Fitting an antibody to the helical face of a HEPN domain protein

How does an antibody grip a surface where hydrophobic side chains lie among small polar groups and acidic glutamates? Covering the hydrophobic parts tends to pay, but polar groups stripped of water need new partners. A helical face of the pEK499-p136 HEPN domain-containing protein from Vibrio poses this problem for an antibody Fv.

Target sequence: MDSEGMEALAVSKSNVSTIVWATLCLEQKMERVLTDFFFGKFCGFDPKRHLFEKELLESSAMQFSFKKKLVQKVCVEHQGLSGKKSSKLQGALKRVMEVRNAFAHGQMTLDAKDGVVLNFYSGEHKKFRLNEKFWLNVEADFQTAEELLSEIIT

Starting Fv: VH: EVQLVQSGAEVKKPGESLKISCKGSGYNVSSPFFGWVRQMPGKGLEWMGDIFLYESATTYSEKFKVQVTISADKSISTAYLQWSSLKASDTAMYYCARAKGLFHKGYGPILAYWGQGTLVTVSS VL: DIVMTQTPLSLSVTPGQPASISCRSSQSLVNHEGNQNLHWYLQKPGQSPQLLIYKVSNRASGVPDRFSGSGSGTDFTLKISRVEAEDVGVYYCSQRRGVSTTFGQGTKVEIK

Structure prediction before any mutation:
Amino acid sequence: MDSEGMEALAVSKSNVSTIVWATLCLEQKMERVLTDFFFGKFCGFDPKRHLFEKELLESSAMQFSFKKKLVQKVCVEHQGLSGKKSSKLQGALKRVMEVRNAFAHGQMTLDAKDGVVLNFYSGEHKKFRLNEKFWLNVEADFQTAEELLSEIIT
Amino acid sequence: EVQLVQSGAEVKKPGESLKISCKGSGYNVSSPFFGWVRQMPGKGLEWMGDIFLYESATTYSEKFKVQVTISADKSISTAYLQWSSLKASDTAMYYCARAKGLFHKGYGPILAYWGQGTLVTVSS
Amino acid sequence: DIVMTQTPLSLSVTPGQPASISCRSSQSLVNHEGNQNLHWYLQKPGQSPQLLIYKVSNRASGVPDRFSGSGSGTDFTLKISRVEAEDVGVYYCSQRRGVSTTFGQGTKVEIK
Repeated sequence: MDSEGMEALAVSKSNVSTIVWATLCLEQKMERVLTDFFFGKFCGFDPKRHLFEKELLESSAMQFSFKKKLVQKVCVEHQGLSGKKSSKLQGALKRVMEVRNAFAHGQMTLDAKDGVVLNFYSGEHKKFRLNEKFWLNVEADFQTAEELLSEIIT
Repeated sequence: EVQLVQSGAEVKKPGESLKISCKGSGYNVSSPFFGWVRQMPGKGLEWMGDIFLYESATTYSEKFKVQVTISADKSISTAYLQWSSLKASDTAMYYCARAKGLFHKGYGPILAYWGQGTLVTVSS
Repeated sequence: DIVMTQTPLSLSVTPGQPASISCRSSQSLVNHEGNQNLHWYLQKPGQSPQLLIYKVSNRASGVPDRFSGSGSGTDFTLKISRVEAEDVGVYYCSQRRGVSTTFGQGTKVEIK
């Protein structure tokens, strides 16, 4: 393994931490969409809102995919996004979740032919080539999701 | 908009320690990558090192890796530059910079956003 | 470390005239993915540096199209098609082919 290959692997590994953090940030925005829908926007400390956030939203029983579904329903009720924008948000959140899950369960290797590769199972064996195009696409999905969630919140 | 606010100017004596800070603020989708750049009076830019905020992974210039410590507190989006024993030759302007985008894309940090600088003066 | 050499180190330009700054690296900047991490910065008098051009030829947000970057391998050029008063300052190239960044010495651009 040469030094360029080691650098590429190190770069890809550092991006995993960013995926984890950025996904948590998106999840927190989804949680804010949900709490604002049920309790209104921030109005100081509210015991019912606090209980909802701490005991339900943060529980292991309420996963990212479930929060994503609820946000979709809120968009229908709240009319916070157009149908096109709501569909775009759902697509971006789905791809973010798939990428997060691939990194959570996959194995990163350095391949002489393909460079840094993430090998994972999702119904079948799959791989991502962790090149510039891959990271640009992932970044675009995070940006789209964040922008659209922020539009709902405001 | 991304903003970087550095701690204020410092006047120190040789042998003293110092820790200066750079706090990132602003809108979402911000790179977790902070770099430090030195500019001695009347001189050019010198890269000192950088840090990935979320895993505290630090890369140093060979020139500076023994002289300074780069660290971070990710809970407050703050990077630090630290000397255990200042020298008169450490008198300089110190800039922090933040990379463009969320991810490294096979090209190291592109320092797109710069702090206002922290002037450090070390004299007896 | 990769040494970045800028020429000229100083440049006096009549307003409205073009300017060209060269940056040469001691070795090729092409990395394993075929990217060239060569960037240009401007430091206006009394200000922090600002990014102008990244990855050889991409203009940063808000940078006027009179600025352009070109080159490959070891030779890179920043061009200003029509220098304006606001373009005064010191221009730096930088590289990050691997784990370390190095800057050129800087090119001071002044108005005649």

All structures and binding outcomes here are computed, and none has been checked by experiment. Antibody residues are marked VH or VL and numbered sequentially along each chain, while unmarked residues belong to the target. Each trial is compared with the baseline, meaning the best design so far.

What does VH Gly106Arg do in the CDR-H3 loop? Predicted binding is reduced. The glycine only grazes target Val11, and with arginine the model cannot place the antibody reliably. The long, charged side chain may lack room, or the loop may need the backbone freedom of glycine. The starting Fv remains the baseline.

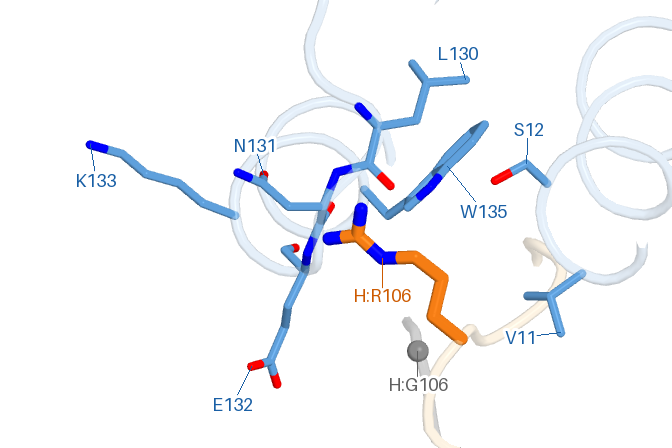
VH Gly106Arg is overlaid on the baseline pose near Val11, Glu132 and Trp135, with the old residue gray, the new one orange and target residues blue. These views use one predicted model apiece and draw its polar contacts as dashes; only those that persist from model to model count as bonds in the text.

How does VH Gly101Thr fare in the same loop? This variant is a poorer predicted binder and is set aside. The glycine lightly brushes Glu139, whereas threonine leaves the bound arrangement uncertain. Threonine branches close to the backbone, which could crowd the loop or alter its shape.

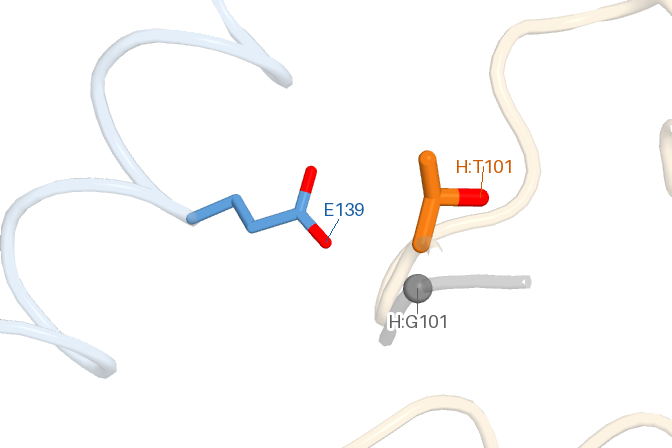
VH Gly101Thr is shown beside target Glu139.

What follows from VH Phe103Asn, also in CDR-H3? The calculation strongly disfavors it. The phenylalanine nestles among Asn15, Thr18 and Ile19 on one helical stretch and Trp135, Val138, Glu139 and Phe142 on another. Asparagine yields no dependable complex, probably because a small polar amide cannot fill this largely hydrophobic pocket.

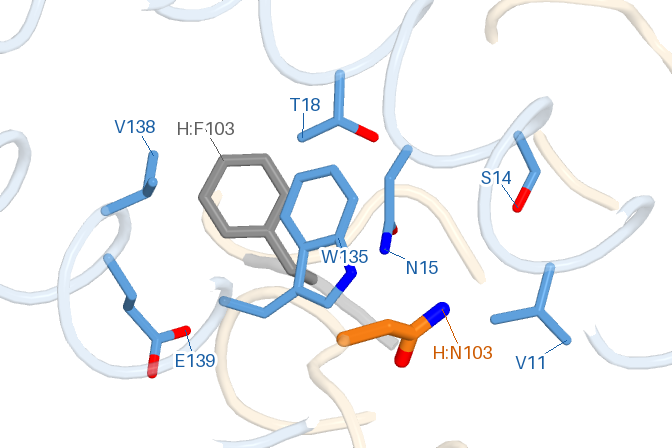
VH Phe103Asn is overlaid on the baseline pose among target Asn15, Thr18, Trp135, Val138 and Glu139.

What happens next door with VH Leu102Asp? Predicted affinity is much lower. Leucine rests against Thr18 and Phe142 and makes a backbone hydrogen bond to Glu139, while the aspartate variant cannot be positioned with confidence. It plausibly suffers twice, giving up hydrophobic packing and bringing a negative charge close to Glu139.

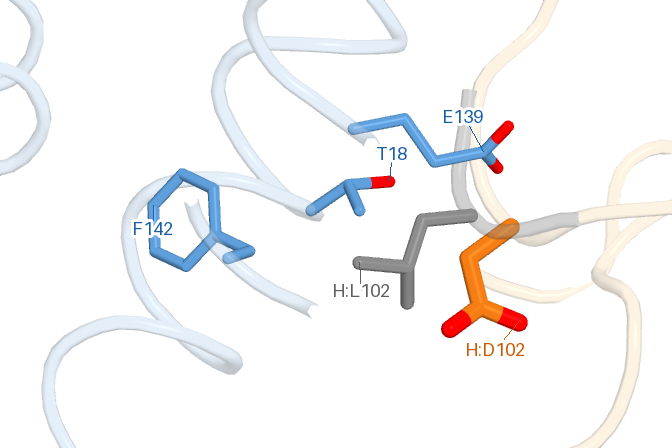
VH Leu102Asp appears with target Thr18, Glu139 and Phe142.

How does a positive charge in CDR-H3, VH Gly101Lys, compare? It is disfavored by the calculation. Lysine might in principle turn glycine's faint contact with Glu139 into a salt bridge, but no trustworthy binding geometry emerges. Since neutral threonine also does poorly, limited space or backbone strain seems a likelier cause than charge.

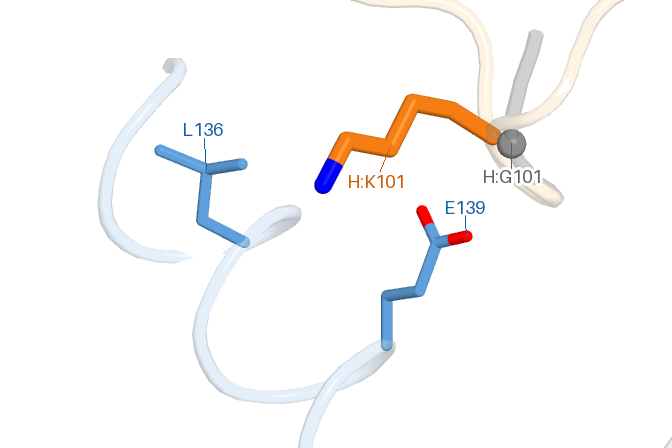
VH Gly101Lys is drawn with target Leu136 and Glu139.

What if VH Phe103Gly removes a side chain altogether? The result is a far poorer predicted binder, with no well-defined placement on the target. Glycine has nothing to replace the ring's packing against Ile19, Trp135 and their neighbors. This suggests that the missing ring matters in itself, apart from any polarity that asparagine introduces.

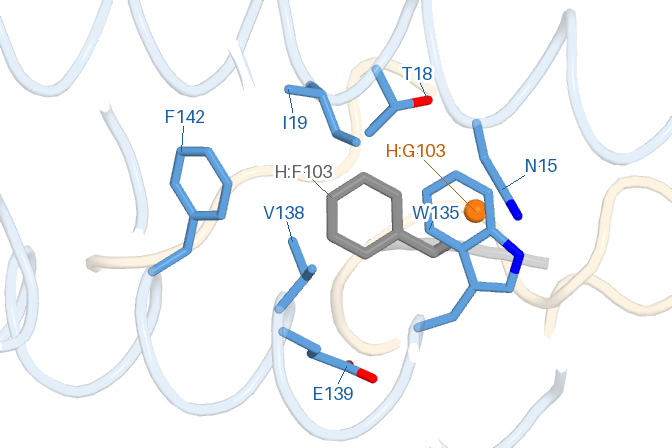
VH Phe103Gly is shown amid target residues including Ile19, Trp135, Val138 and Phe142.

What is the effect of VH Gly101Pro? Predicted binding is sharply reduced. The modelled complex, in which glycine just reaches Glu139, becomes unreliable. Proline restricts the backbone and removes its amide hydrogen. Its larger penalty, compared with threonine and lysine, fits the idea that CDR-H3 needs a conformation that glycine adopts most easily.

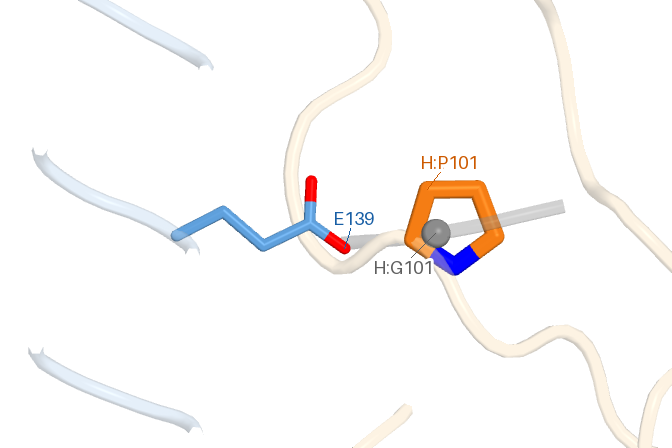
VH Gly101Pro appears next to target Glu139.

Does VL Arg97Asn in CDR-L3 make a difference? Predicted binding is essentially unchanged, so the baseline keeps arginine. A salt bridge with Glu4 gives way to a glancing contact with Glu7. The ion pair may be worth little overall, as is common where water competes for both charges.

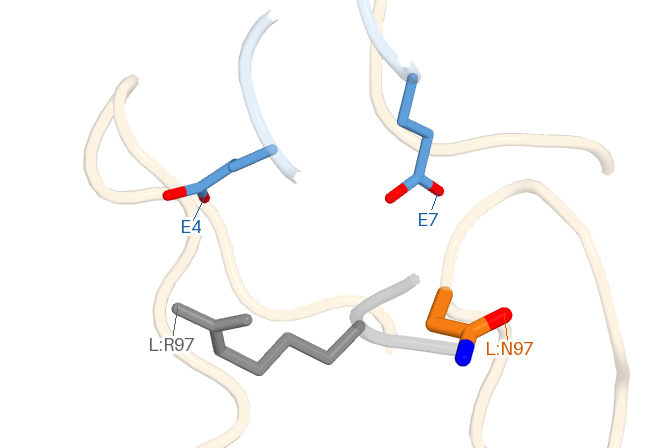
VL Arg97Asn is shown with target Glu4 and Glu7.

Where does VH Val29Lys in CDR-H1 rank? Its predicted affinity is about level with the baseline, and it is not kept. Valine lies against Glu146, whereas lysine hardly meets it and forms no salt bridge. Packing of VH Tyr54 on Ser17 and of VH Tyr107 on Glu132 also disappears. Placing opposite charges near each other does not ensure that they pair.

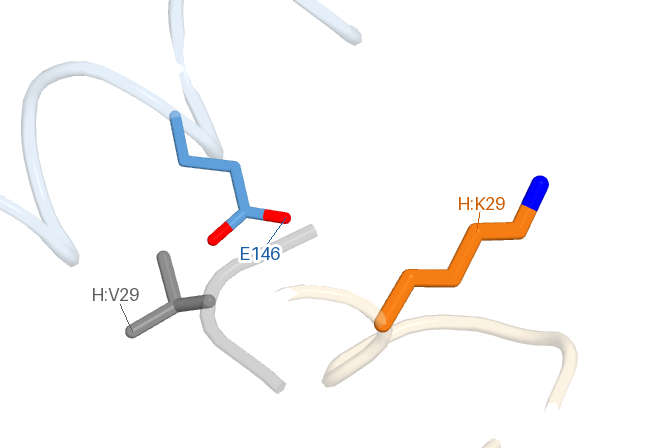
VH Val29Lys is drawn beside target Glu146, with the baseline antibody overlaid on the new pose.

What comes of VL His32Gly in CDR-L1? The calculation has no clear preference, and histidine stays. Its packing against Glu4 and Ala8 is replaced in the variant by a backbone hydrogen bond to Glu4, and VH Phe103 gains a backbone hydrogen bond to Glu139. These gains may roughly offset the lost packing.

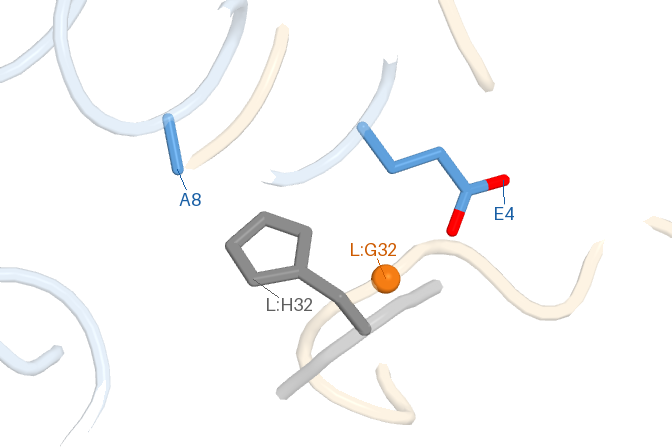
VL His32Gly appears with target Glu4 and Ala8.

How does a charge reversal in CDR-H3, VH Lys105Glu, turn out? Predicted binding is about the same. Lysine leans on Leu136 and forms a salt bridge with Glu139, while glutamate skims a different patch that includes Val11, Asn15, Glu132 and Trp135. Room to shift away from Glu139 may explain the tolerance. The mutation is not carried forward.

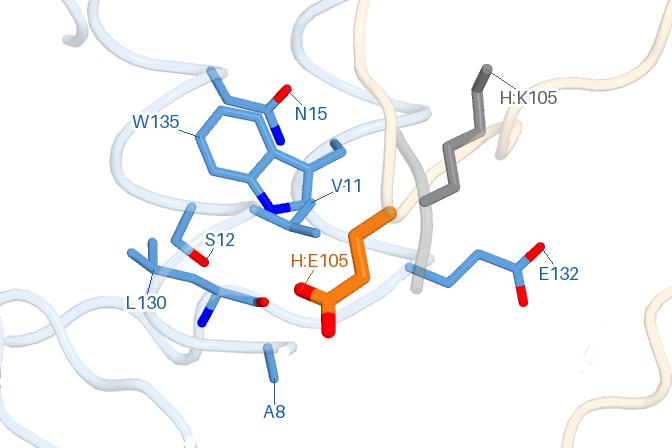
VH Lys105Glu is shown among target residues including Val11, Asn15, Glu132 and Trp135.

What does an added hydroxyl do in VH Phe103Tyr? Predicted affinity is far lower. Although the ring is retained, the model no longer finds a convincing complex. The pocket around phenylalanine, lined by Ile19, Trp135 and Val138, may offer the hydroxyl neither space nor a hydrogen-bond partner. The baseline is still the starting Fv.

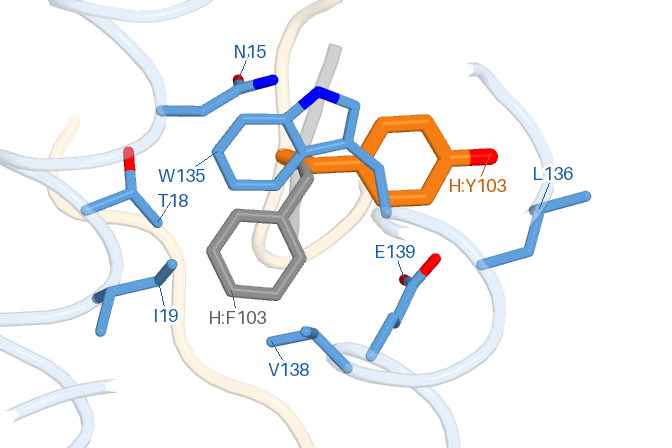
VH Phe103Tyr is drawn with target residues including Ile19, Trp135, Leu136 and Val138.

How does VH Tyr54Ile in CDR-H2 compare? It is a better predicted binder and becomes the baseline. Tyrosine contacts Ser17, Thr18 and Trp21 and hydrogen bonds to Trp21. Isoleucine keeps the same packing partners without that bond. A compact aliphatic group may fit this patch more comfortably, and the hydrogen bond may not repay the cost of taking the hydroxyl out of water.

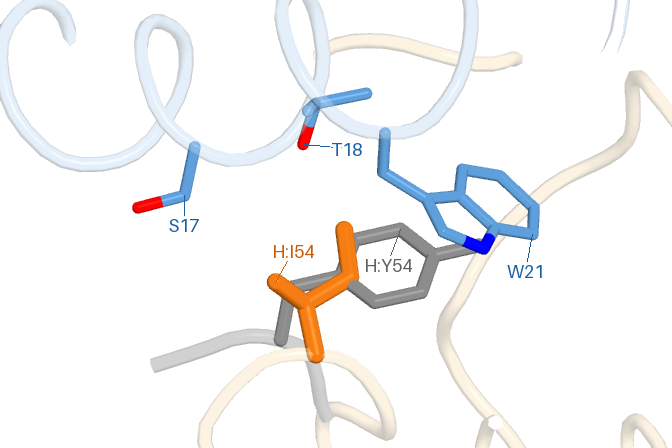
VH Tyr54Ile appears against target Ser17, Thr18 and Trp21.

What does VH Asn28Ser in CDR-H1 do on this baseline? Predicted binding is improved, and the mutation is carried forward. Asparagine has no persistent contact with the target, but serine hydrogen bonds to Glu146 through both backbone and side chain. VH Tyr27 also gains packing against Glu146 and Glu147, as does VH Tyr107 against Glu7. The short hydroxyl side chain probably lets the loop settle around the carboxylate.

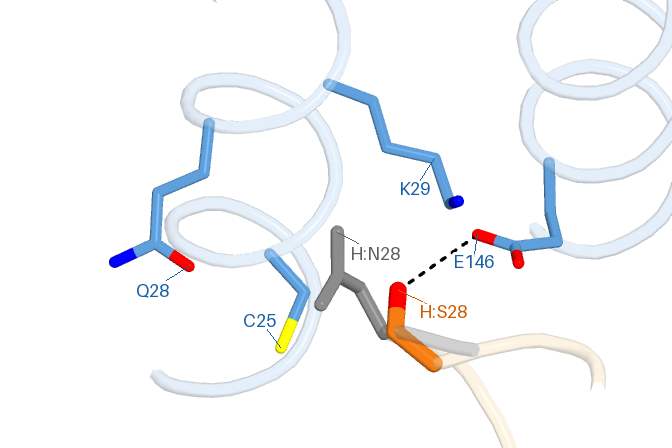
VH Asn28Ser is shown with target Cys25, Gln28, Lys29 and Glu146.

What about VH Phe52Tyr in CDR-H2? Predicted affinity is lower, so phenylalanine stays. It sits against Ser14 and Ser17 in the baseline. Tyrosine keeps the Ser14 packing and hydrogen bonds to the backbone of Ser14 and Thr18 and to the Thr18 side chain. However, VH Ser28 loses its backbone bond to Glu146, and VH Val29 loses its packing on Leu26 and Phe142. The new bonds seem to come at the expense of the fit of CDR-H1.

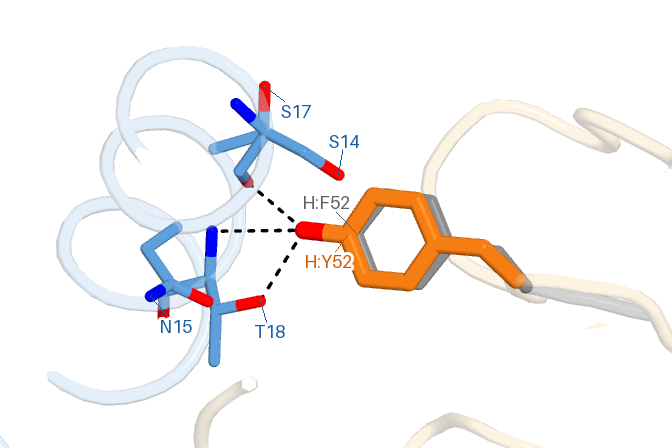
VH Phe52Tyr is drawn with target Ser14, Asn15, Ser17 and Thr18.

How does the same exchange fare in CDR-H1, as VH Phe33Tyr? It is favored by the calculation and joins the baseline. Neither residue makes lasting contact with the target, so the contacts do not explain the result. An indirect effect on loop shape is possible.

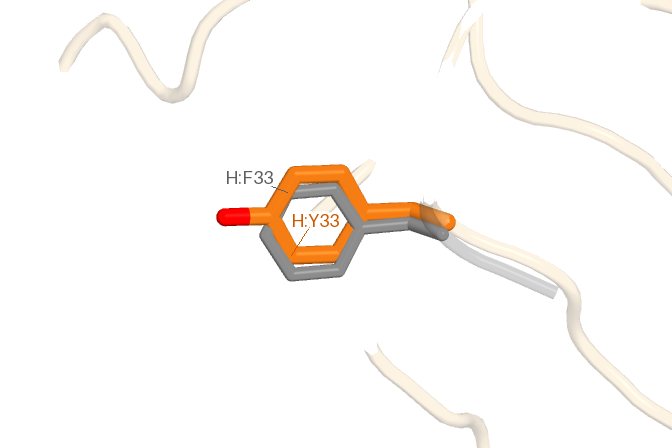
VH Phe33Tyr is shown with no target residue close enough to draw.

The best design overall is VH Asn28Ser/Phe33Tyr/Tyr54Ile, with VL unchanged. It is a far better predicted binder than the starting Fv, and its interface is modelled with confidence.

Final Fv: VH: EVQLVQSGAEVKKPGESLKISCKGSGYSVSSPYFGWVRQMPGKGLEWMGDIFLIESATTYSEKFKVQVTISADKSISTAYLQWSSLKASDTAMYYCARAKGLFHKGYGPILAYWGQGTLVTVSS VL: DIVMTQTPLSLSVTPGQPASISCRSSQSLVNHEGNQNLHWYLQKPGQSPQLLIYKVSNRASGVPDRFSGSGSGTDFTLKISRVEAEDVGVYYCSQRRGVSTTFGQGTKVEIK

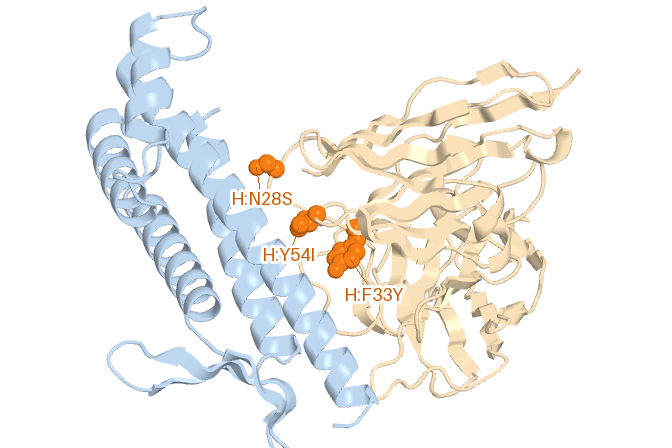
The whole final complex shows the target in pale blue, the antibody in pale orange and the side chains that differ from the start as orange spheres.

For this target, the predictions favor a hydrophobic anchor in CDR-H3. VH Phe103 fills the pocket bordered by Ile19, Trp135, Val138 and Phe142, and VH Leu102 covers Thr18 and Phe142 beside it. Removing that ring, adding a hydroxyl to it or making either position small and polar carries a large predicted cost. Glycine is preferred at the flanking VH 101 and VH 106 over every replacement tried, with proline at VH 101 especially disfavored.

Around the anchor, the calculation prefers isoleucine to tyrosine at VH 54 against Trp21, phenylalanine to tyrosine at VH 52 against Ser14, and a small hydrogen-bond donor, serine, at VH 28 facing Glu146. It also prefers tyrosine at VH 33, without direct contact. The single replacements tried at VH 29, VH 105, VL 32 and VL 97 matter little, even where a salt bridge is lost. Overall, the predictions favor close nonpolar packing and hydrogen bonds that leave neighboring loops seated, and they give no reason to add positive charge merely because the site is acidic.